Biochemist: What are we starting from?

Structural biologist: A nanobody, numbered sequentially, against a bacterial plasmid stabilization protein. All structures and outcomes here are computed, each effect coming from a comparison of predicted interfaces rather than a measurement.

Target: MVQIKWLKSAKNDLKEIYDFVSLDSKRYAKFQIEKIQNKTEILKTGNIVGKKVSELDDENIREIFEGNYRIIYRIVSPEEIHIILIHHGARNLHNRAK

Starting nanobody: QVQLQESGGGLVQAGDSLRLSCAASGRTIFEYTMGWFRQAPGKEREFVAASSLRTYYADSVKGRFTISRNNAKNTVYLQMNSLKPEDTAVYYCVAKRGSFLLYPSRPERYDYWGQGTQVTVSS

Backbone model:
Amino acid sequence: MVQIKWLKSAKNDLKEIYDFVSLDSKRYAKFQIEKIQNKTEILKTGNIVGKKVSELDDENIREIFEGNYRIIYRIVSPEEIHIILIHHGARNLHNRAK
Amino acid sequence: QVQLQESGGGLVQAGDSLRLSCAASGRTIFEYTMGWFRQAPGKEREFVAASSLRTYYADSVKGRFTISRNNAKNTVYLQMNSLKPEDTAVYYCVAKRGSFLLYPSRPERYDYWGQGTQVTVSS
Repeated sequence: MVQIKWLKSAKNDLKEIYDFVSLDSKRYAKFQIEKIQNKTEILKTGNIVGKKVSELDDENIREIFEGNYRIIYRIVSPEEIHIILIHHGARNLHNRAK
Repeated sequence: QVQLQESGGGLVQAGDSLRLSCAASGRTIFEYTMGWFRQAPGKEREFVAASSLRTYYADSVKGRFTISRNNAKNTVYLQMNSLKPEDTAVYYCVAKRGSFLLYPSRPERYDYWGQGTQVTVSS
């Protein structure tokens, strides 16, 4: 059984995603966060299911998807992974920053 | 935890180019949204650019400035081309842990700030 550790960077990303989705619906925001968290459970099997991150040249940094959200993780050891970042691949969030 | 040190500022003529560097220590910048803000005398801090897995630019610098990073050197860069007198400011390197940052143009969103480097563009 692989242990999953959520780094502060990924916890911050979840909070930002919650806040983003909450602009429309707090109920749906909670649901979206739960879907992201639940998706990471597939990583506990020990099977390498994620693809390498195209922006990096590192065999140990992988990604899986929940909808349009990229869940980026590091394989630390055969028994441990770290969730590093949650990123939205298709969305232009900058337009909302002004 | 992360410490940021800017370098590369100076006095240049309008139309010149300049490259700023921001060396980070303490933590890898891969886990961070990195960015640049600037502040001219008597003005509020203004967003310039931010980088995570994507890059963002203020409209006033788009096409002229380029943010980039070198994860192996733990360093972020701001290449500034076609400089104008209105680009004169103290430039600050900034960081926020994570990659999904709402409102990246708001200075209060960033937890870590360098000391700044002065860029002066004369006519």

CDR1 rests on a hydrophobic patch around the target's Ile84, and CDR2 lies by its His87. CDR3 follows the target helix bearing Asp13, Glu16 and Phe20. The best design so far is our reference.

Biochemist: What about glutamine in place of Glu31, which packs against the target's Ile84?

Structural biologist: That mutant underperforms in silico. Glutamine only brushes the target's Leu7, Ser9 and Leu85; losing the charge or the packing may be responsible.

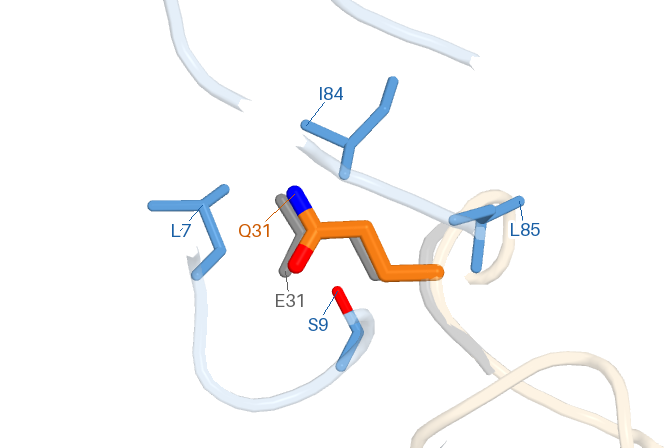
Glutamine in place of Glu31 near target Leu7, Ser9, Ile84 and Leu85, with the old side chain gray, the new orange and target residues blue. Only one of the repeated predictions is pictured each time, with dashes for its possible hydrogen bonds; a bond that most other predictions lack is treated as absent in the text.

Biochemist: Next come tyrosine in place of Arg97 and isoleucine in place of Tyr103. The arginine meets the target's Lys8, Ser9 and Asn12, and Tyr103 its Ala97.

Structural biologist: The pair is predicted to be strongly deleterious. No reliable pose emerges, so contacts cannot explain why.

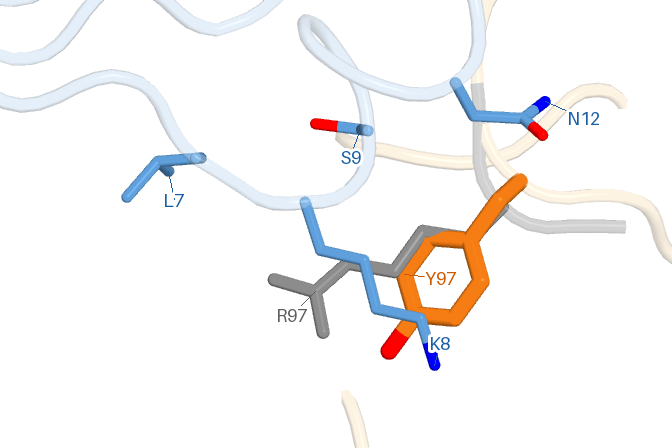
Tyrosine in place of Arg97, near target Lys8, Ser9 and Asn12.

Biochemist: And tyrosine in place of Phe100, with phenylalanine in place of Leu101? Phe100 nestles among the target's Asp13, Glu16, Ile17, Phe20, His88 and Leu93; Leu101 grazes its Glu16.

Structural biologist: This underperforms in silico. Tyr100 retains only the target's Asp13 and Glu16, Phe101 finds no steady partner, and neighboring Leu102 loses contacts. Extra bulk may unsettle the loop, though neither mutation is isolated.

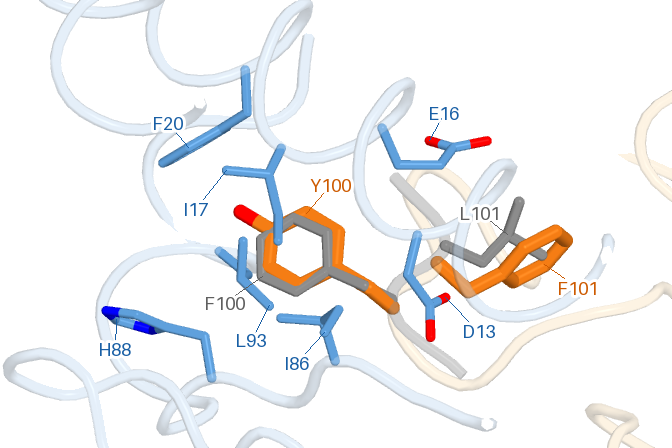
Tyrosine in place of Phe100 and phenylalanine in place of Leu101, near target Asp13, Glu16 and Phe20.

Biochemist: Consider glutamate in place of Arg54 and glycine in place of Ser105. The arginine hydrogen-bonds to the target's Arg91 backbone; the serine skims its Ala97 and Lys98.

Structural biologist: Together they are predicted to be beneficial, and become the reference. Glu54 packs on the target's His87, Gly105 has no stable contact, and the binder's Lys96 gains a salt bridge to target Glu16. Removing positive charge near the target's Arg91 may help, but credit cannot be divided.

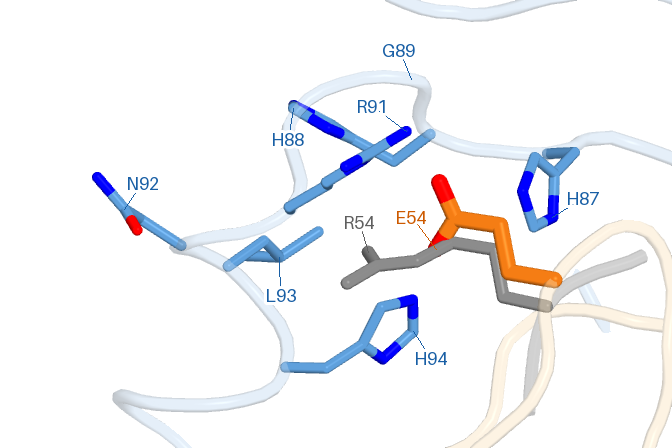
Glutamate in place of Arg54, near target His87 and Arg91.

Biochemist: Now valine in place of Phe30, tryptophan in place of Arg97 and phenylalanine in place of Leu101. On the target, Phe30 covers Leu56, Ile61, Ile72, Ile84 and Leu85, Arg97 adjoins Lys8, and Leu101's backbone bonds to His94.

Structural biologist: The mutant outperforms in silico, so all three carry forward. Val30 and Phe101 touch only lightly. Trp97 packs along the target's Lys8, Ser9 and Asn12, with a backbone hydrogen bond to the last. CDR2's Leu53 also reaches target Leu56, so the gain may reflect a general reseating.

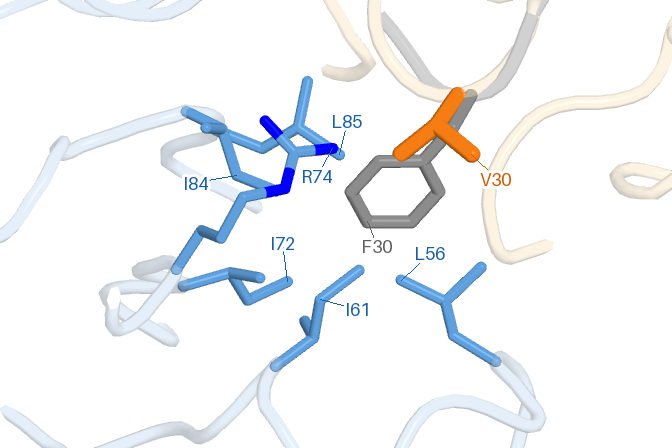
Valine in place of Phe30, near target Leu56, Ile61 and Ile84.

Biochemist: What if arginine returns in place of Trp97, which lines that helix?

Structural biologist: It is predicted to be neutral, and tryptophan stays. Arginine again sits by the like-charged target Lys8, while the binder's Ser99 regains a backbone partner in target Ile86. Tryptophan alone probably doesn't explain the previous gain.

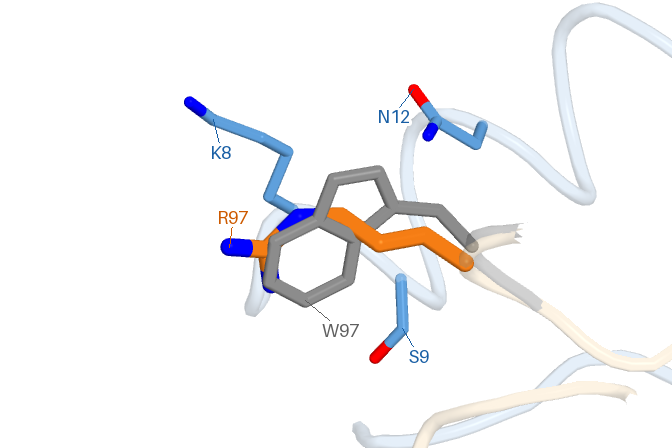
Arginine in place of Trp97, near target Lys8, Ser9 and Asn12.

Biochemist: How about alanine in place of Leu53, which contacts the target's Leu56, Ile72 and His87?

Structural biologist: It underperforms badly in silico, with no dependable pose. A methyl group probably cannot fill that hydrophobic space.

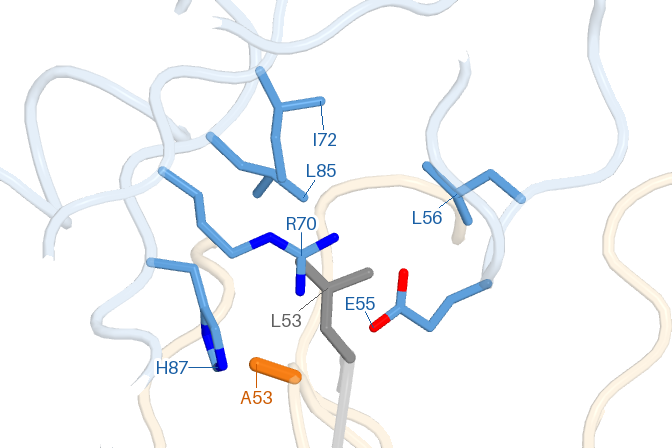
Alanine in place of Leu53, overlaid on the earlier pose near target Leu56, Ile72 and His87.

Biochemist: Take leucine in place of Trp97, tyrosine in place of Phe101 and asparagine in place of Arg109. Trp97 lines the target helix, Phe101 grazes target His94, and Arg109 pairs with target Glu16.

Structural biologist: In silico, performance is about level, so the reference stands. Leu97 keeps much of tryptophan's contact, Tyr101 brushes target Glu16, and the salt bridge disappears. That bridge seems dispensable in this combination.

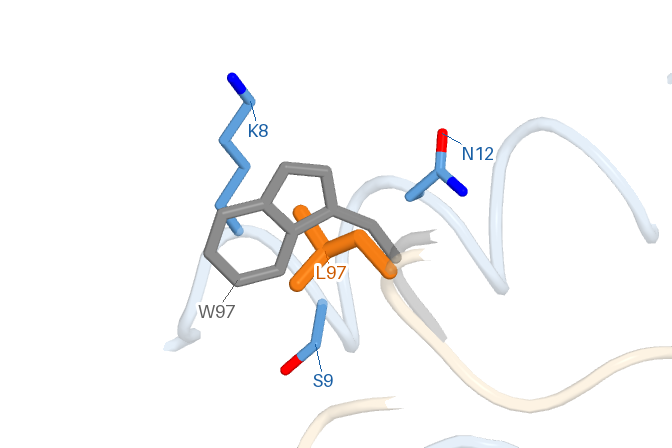
Leucine in place of Trp97, near target Lys8, Ser9 and Asn12.

Biochemist: Then glycine in place of Glu54, tryptophan in place of Phe100 and leucine in place of Phe101? They currently touch the target's His87, its helix around Ile17, and its His94, respectively.

Structural biologist: The prediction is severely deleterious, without a trustworthy pose. Tryptophan may crowd the loop, but any of the three could contribute.

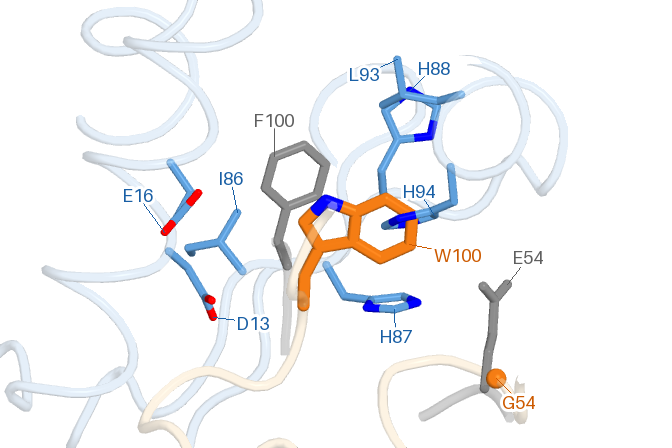
Tryptophan in place of Phe100 and glycine in place of Glu54, overlaid on the earlier pose near target Asp13 and His87.

Biochemist: And phenylalanine in place of Glu31, now lightly touching the target's Leu7, Ser9, Arg74 and Leu85?

Structural biologist: That falls far below the reference in silico. The pose is uncertain; perhaps an acid suits the target's Arg74 better than a ring does.

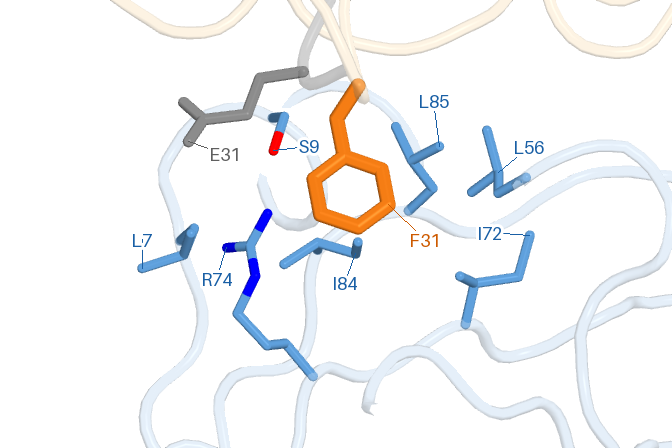
Phenylalanine in place of Glu31, overlaid on the earlier pose near target Arg74 and Leu85.

Biochemist: What of glutamine in place of Glu54, against the target's His87?

Structural biologist: A neutral prediction, so glutamate remains. Glutamine keeps the packing and hydrogen-bonds to that histidine, suggesting negative charge is unnecessary here.

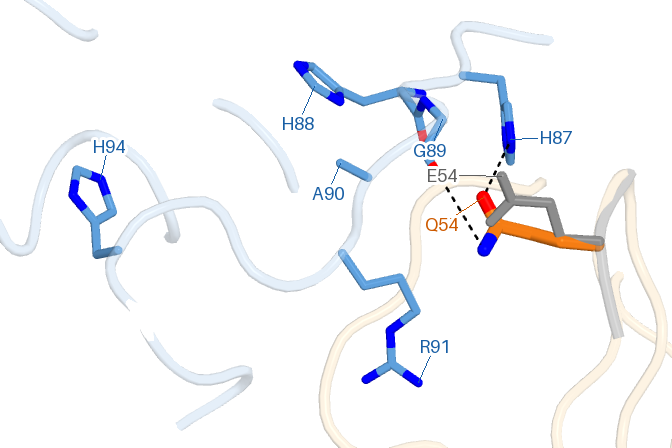
Glutamine in place of Glu54, near target His87 and Arg91.

Biochemist: Suppose we have tyrosine in place of Val30, which skims the patch around the target's Ile84.

Structural biologist: It is predicted to be deleterious, although tyrosine packs on the target's Ile61 and Ile84. The contacts offer no clear explanation; a large, polar-tipped ring may fit awkwardly.

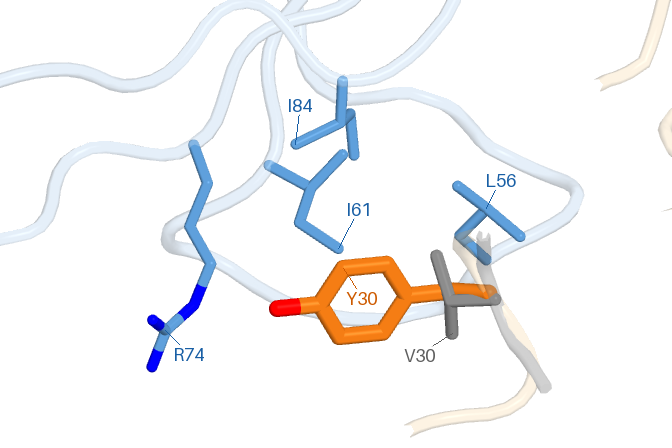
Tyrosine in place of Val30, near target Ile61 and Ile84.

Biochemist: And glycine in place of Phe100, whose ring lies among the target's Ile17, Phe20, His88 and Leu93?

Structural biologist: This outperforms in silico and becomes the reference. Glycine hardly touches target Asp13, but the binder's Phe101 now packs on target Ile17, Leu53 reaches target Leu85, and Ser99 bonds to the target's Ile86 backbone. Removing the ring probably lets its neighbors settle in.

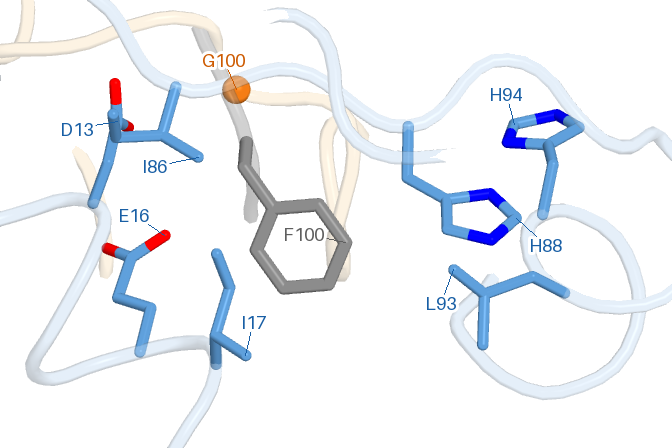
Glycine in place of Phe100, near target Asp13, Ile17 and Leu93.

Biochemist: What about tyrosine in place of Ser99? The serine hydrogen-bonds to the target's Asp13 and Ile86 backbone, and packs against its Leu85 and His87.

Structural biologist: That is predicted to be highly deleterious, and yields no credible pose. The site probably has room for only a small hydrogen-bonding group.

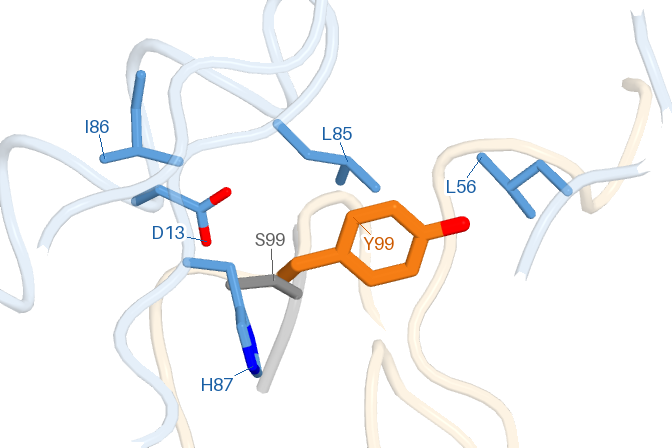
Tyrosine in place of Ser99, overlaid on the earlier pose near target Asp13 and Ile86.

Biochemist: Next, aspartate in place of Ser99, isoleucine in place of Leu102 and valine in place of Pro104. Ser99 holds those bonds, Leu102 contacts the target's Glu16, Ile17, Phe20 and Ala97, and Pro104 its His94.

Structural biologist: The mutant greatly underperforms in silico. The binder shifts, and none of the new residues holds a contact. Repulsion between aspartate and target Asp13 is one possible cause.

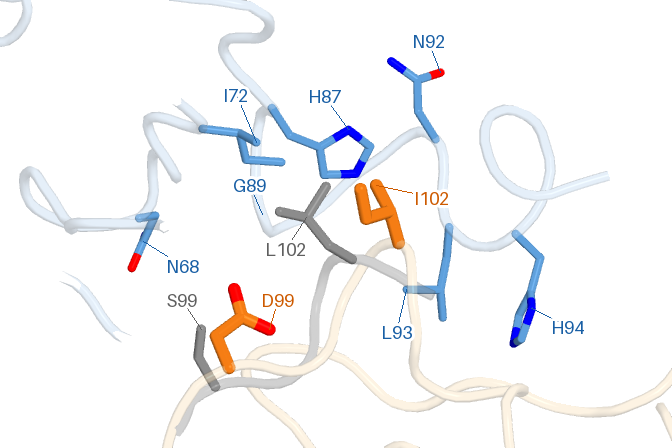
Aspartate in place of Ser99 and isoleucine in place of Leu102, with the old binder overlaid on the new pose near target His87 and His94.

Biochemist: How about isoleucine in place of Thr28 and leucine in place of Glu31? The threonine grazes the target's Arg74, with which Glu31 now forms a salt bridge.

Structural biologist: The predicted effect is large and deleterious. Ile28 has no steady partner, and Leu31 packs on target Ile84. Losing the bridge may matter, consistent with the other mutations at position 31.

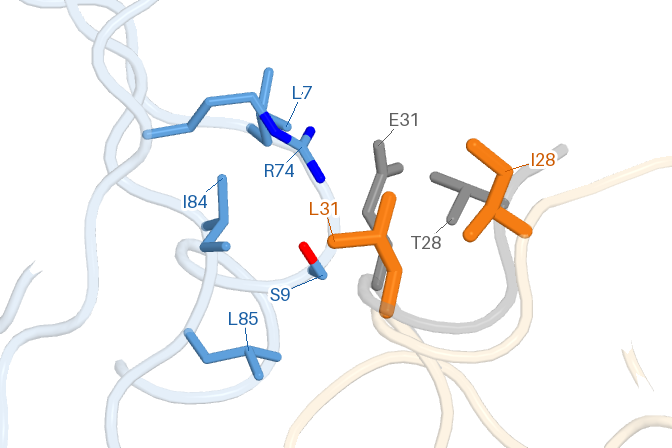
Leucine in place of Glu31 and isoleucine in place of Thr28, near target Arg74 and Ile84.

Biochemist: And leucine in place of Ser99, with isoleucine in place of Phe101? Ser99 bonds to target Asp13; Phe101 sits among the target's Ile17, His87, His88 and Leu93.

Structural biologist: They underperform sharply in silico, leaving the pose unresolved. Leucine lacks serine's hydroxyl, though losing the ring could also count.

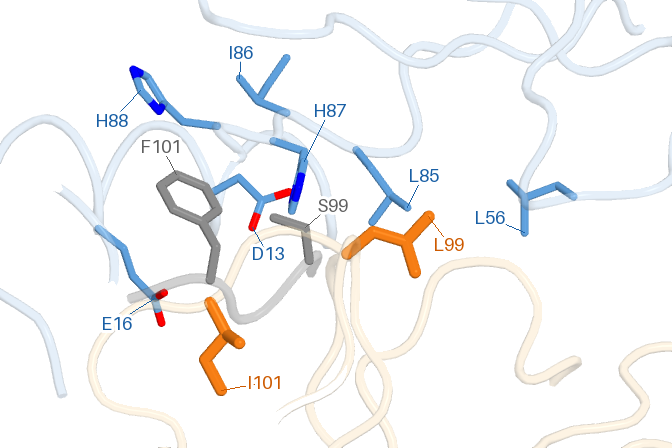
Isoleucine in place of Phe101 and leucine in place of Ser99, overlaid on the earlier pose near target Asp13 and His87.

Biochemist: What about isoleucine in place of Val30, loosely touching the hydrophobic patch, and lysine in place of Ser99, bonded to target Asp13?

Structural biologist: This is predicted to be strongly deleterious, with no convincing pose. Lysine complements aspartate's charge but may be too long; isoleucine's share is unknown.

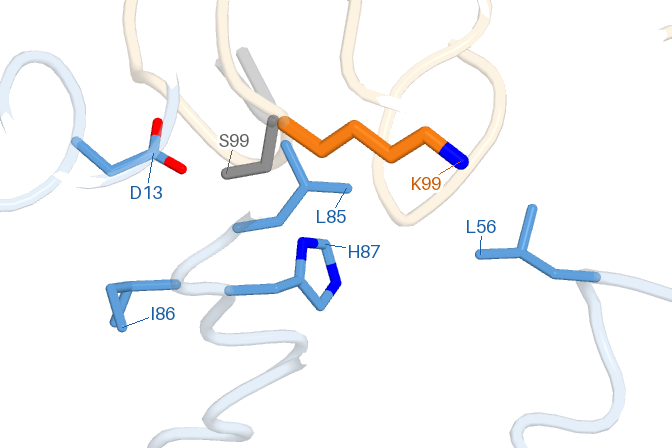
Lysine in place of Ser99, overlaid on the earlier pose near target Asp13 and Ile86.

Biochemist: Which design comes out best?

Structural biologist: The one carrying Val30, Glu54, Trp97, Gly100, Phe101 and Gly105. It far outperforms the start in silico, with a confidently predicted interface.

Final nanobody: QVQLQESGGGLVQAGDSLRLSCAASGRTIVEYTMGWFRQAPGKEREFVAASSLETYYADSVKGRFTISRNNAKNTVYLQMNSLKPEDTAVYYCVAKWGSGFLYPGRPERYDYWGQGTQVTVSS

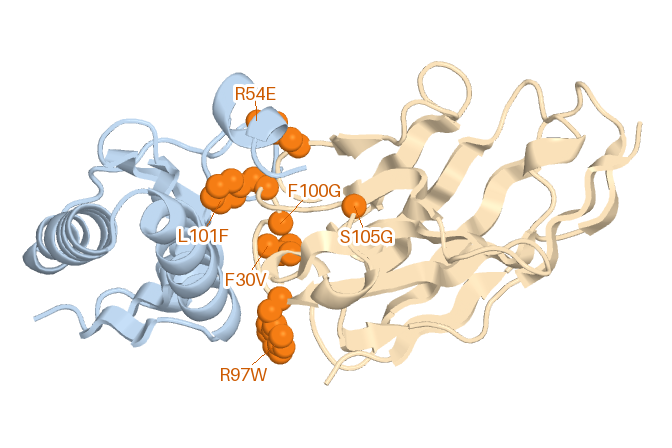
The final complex, with the target pale blue, the binder pale orange and side chains differing from the start as orange spheres.

Biochemist: So what does this target want?

Structural biologist: The predictions favor a small hydroxyl at binder position 99, between the target's Asp13 and Ile86 backbone, and leucine at 53 against its Leu56, Ile72, Leu85 and His87. They favor an acid at 31 facing target Arg74, and glycine at 100, with Phe101 and Leu102 supplying hydrophobic packing around target Ile17. Position 54 accepts glutamate or glutamine, and 97 tolerates tryptophan, arginine or, in combination, leucine. They argue against enlarging Ser99, shrinking Leu53, removing the charge at 31, or placing tyrosine at 30 or a ring at 100.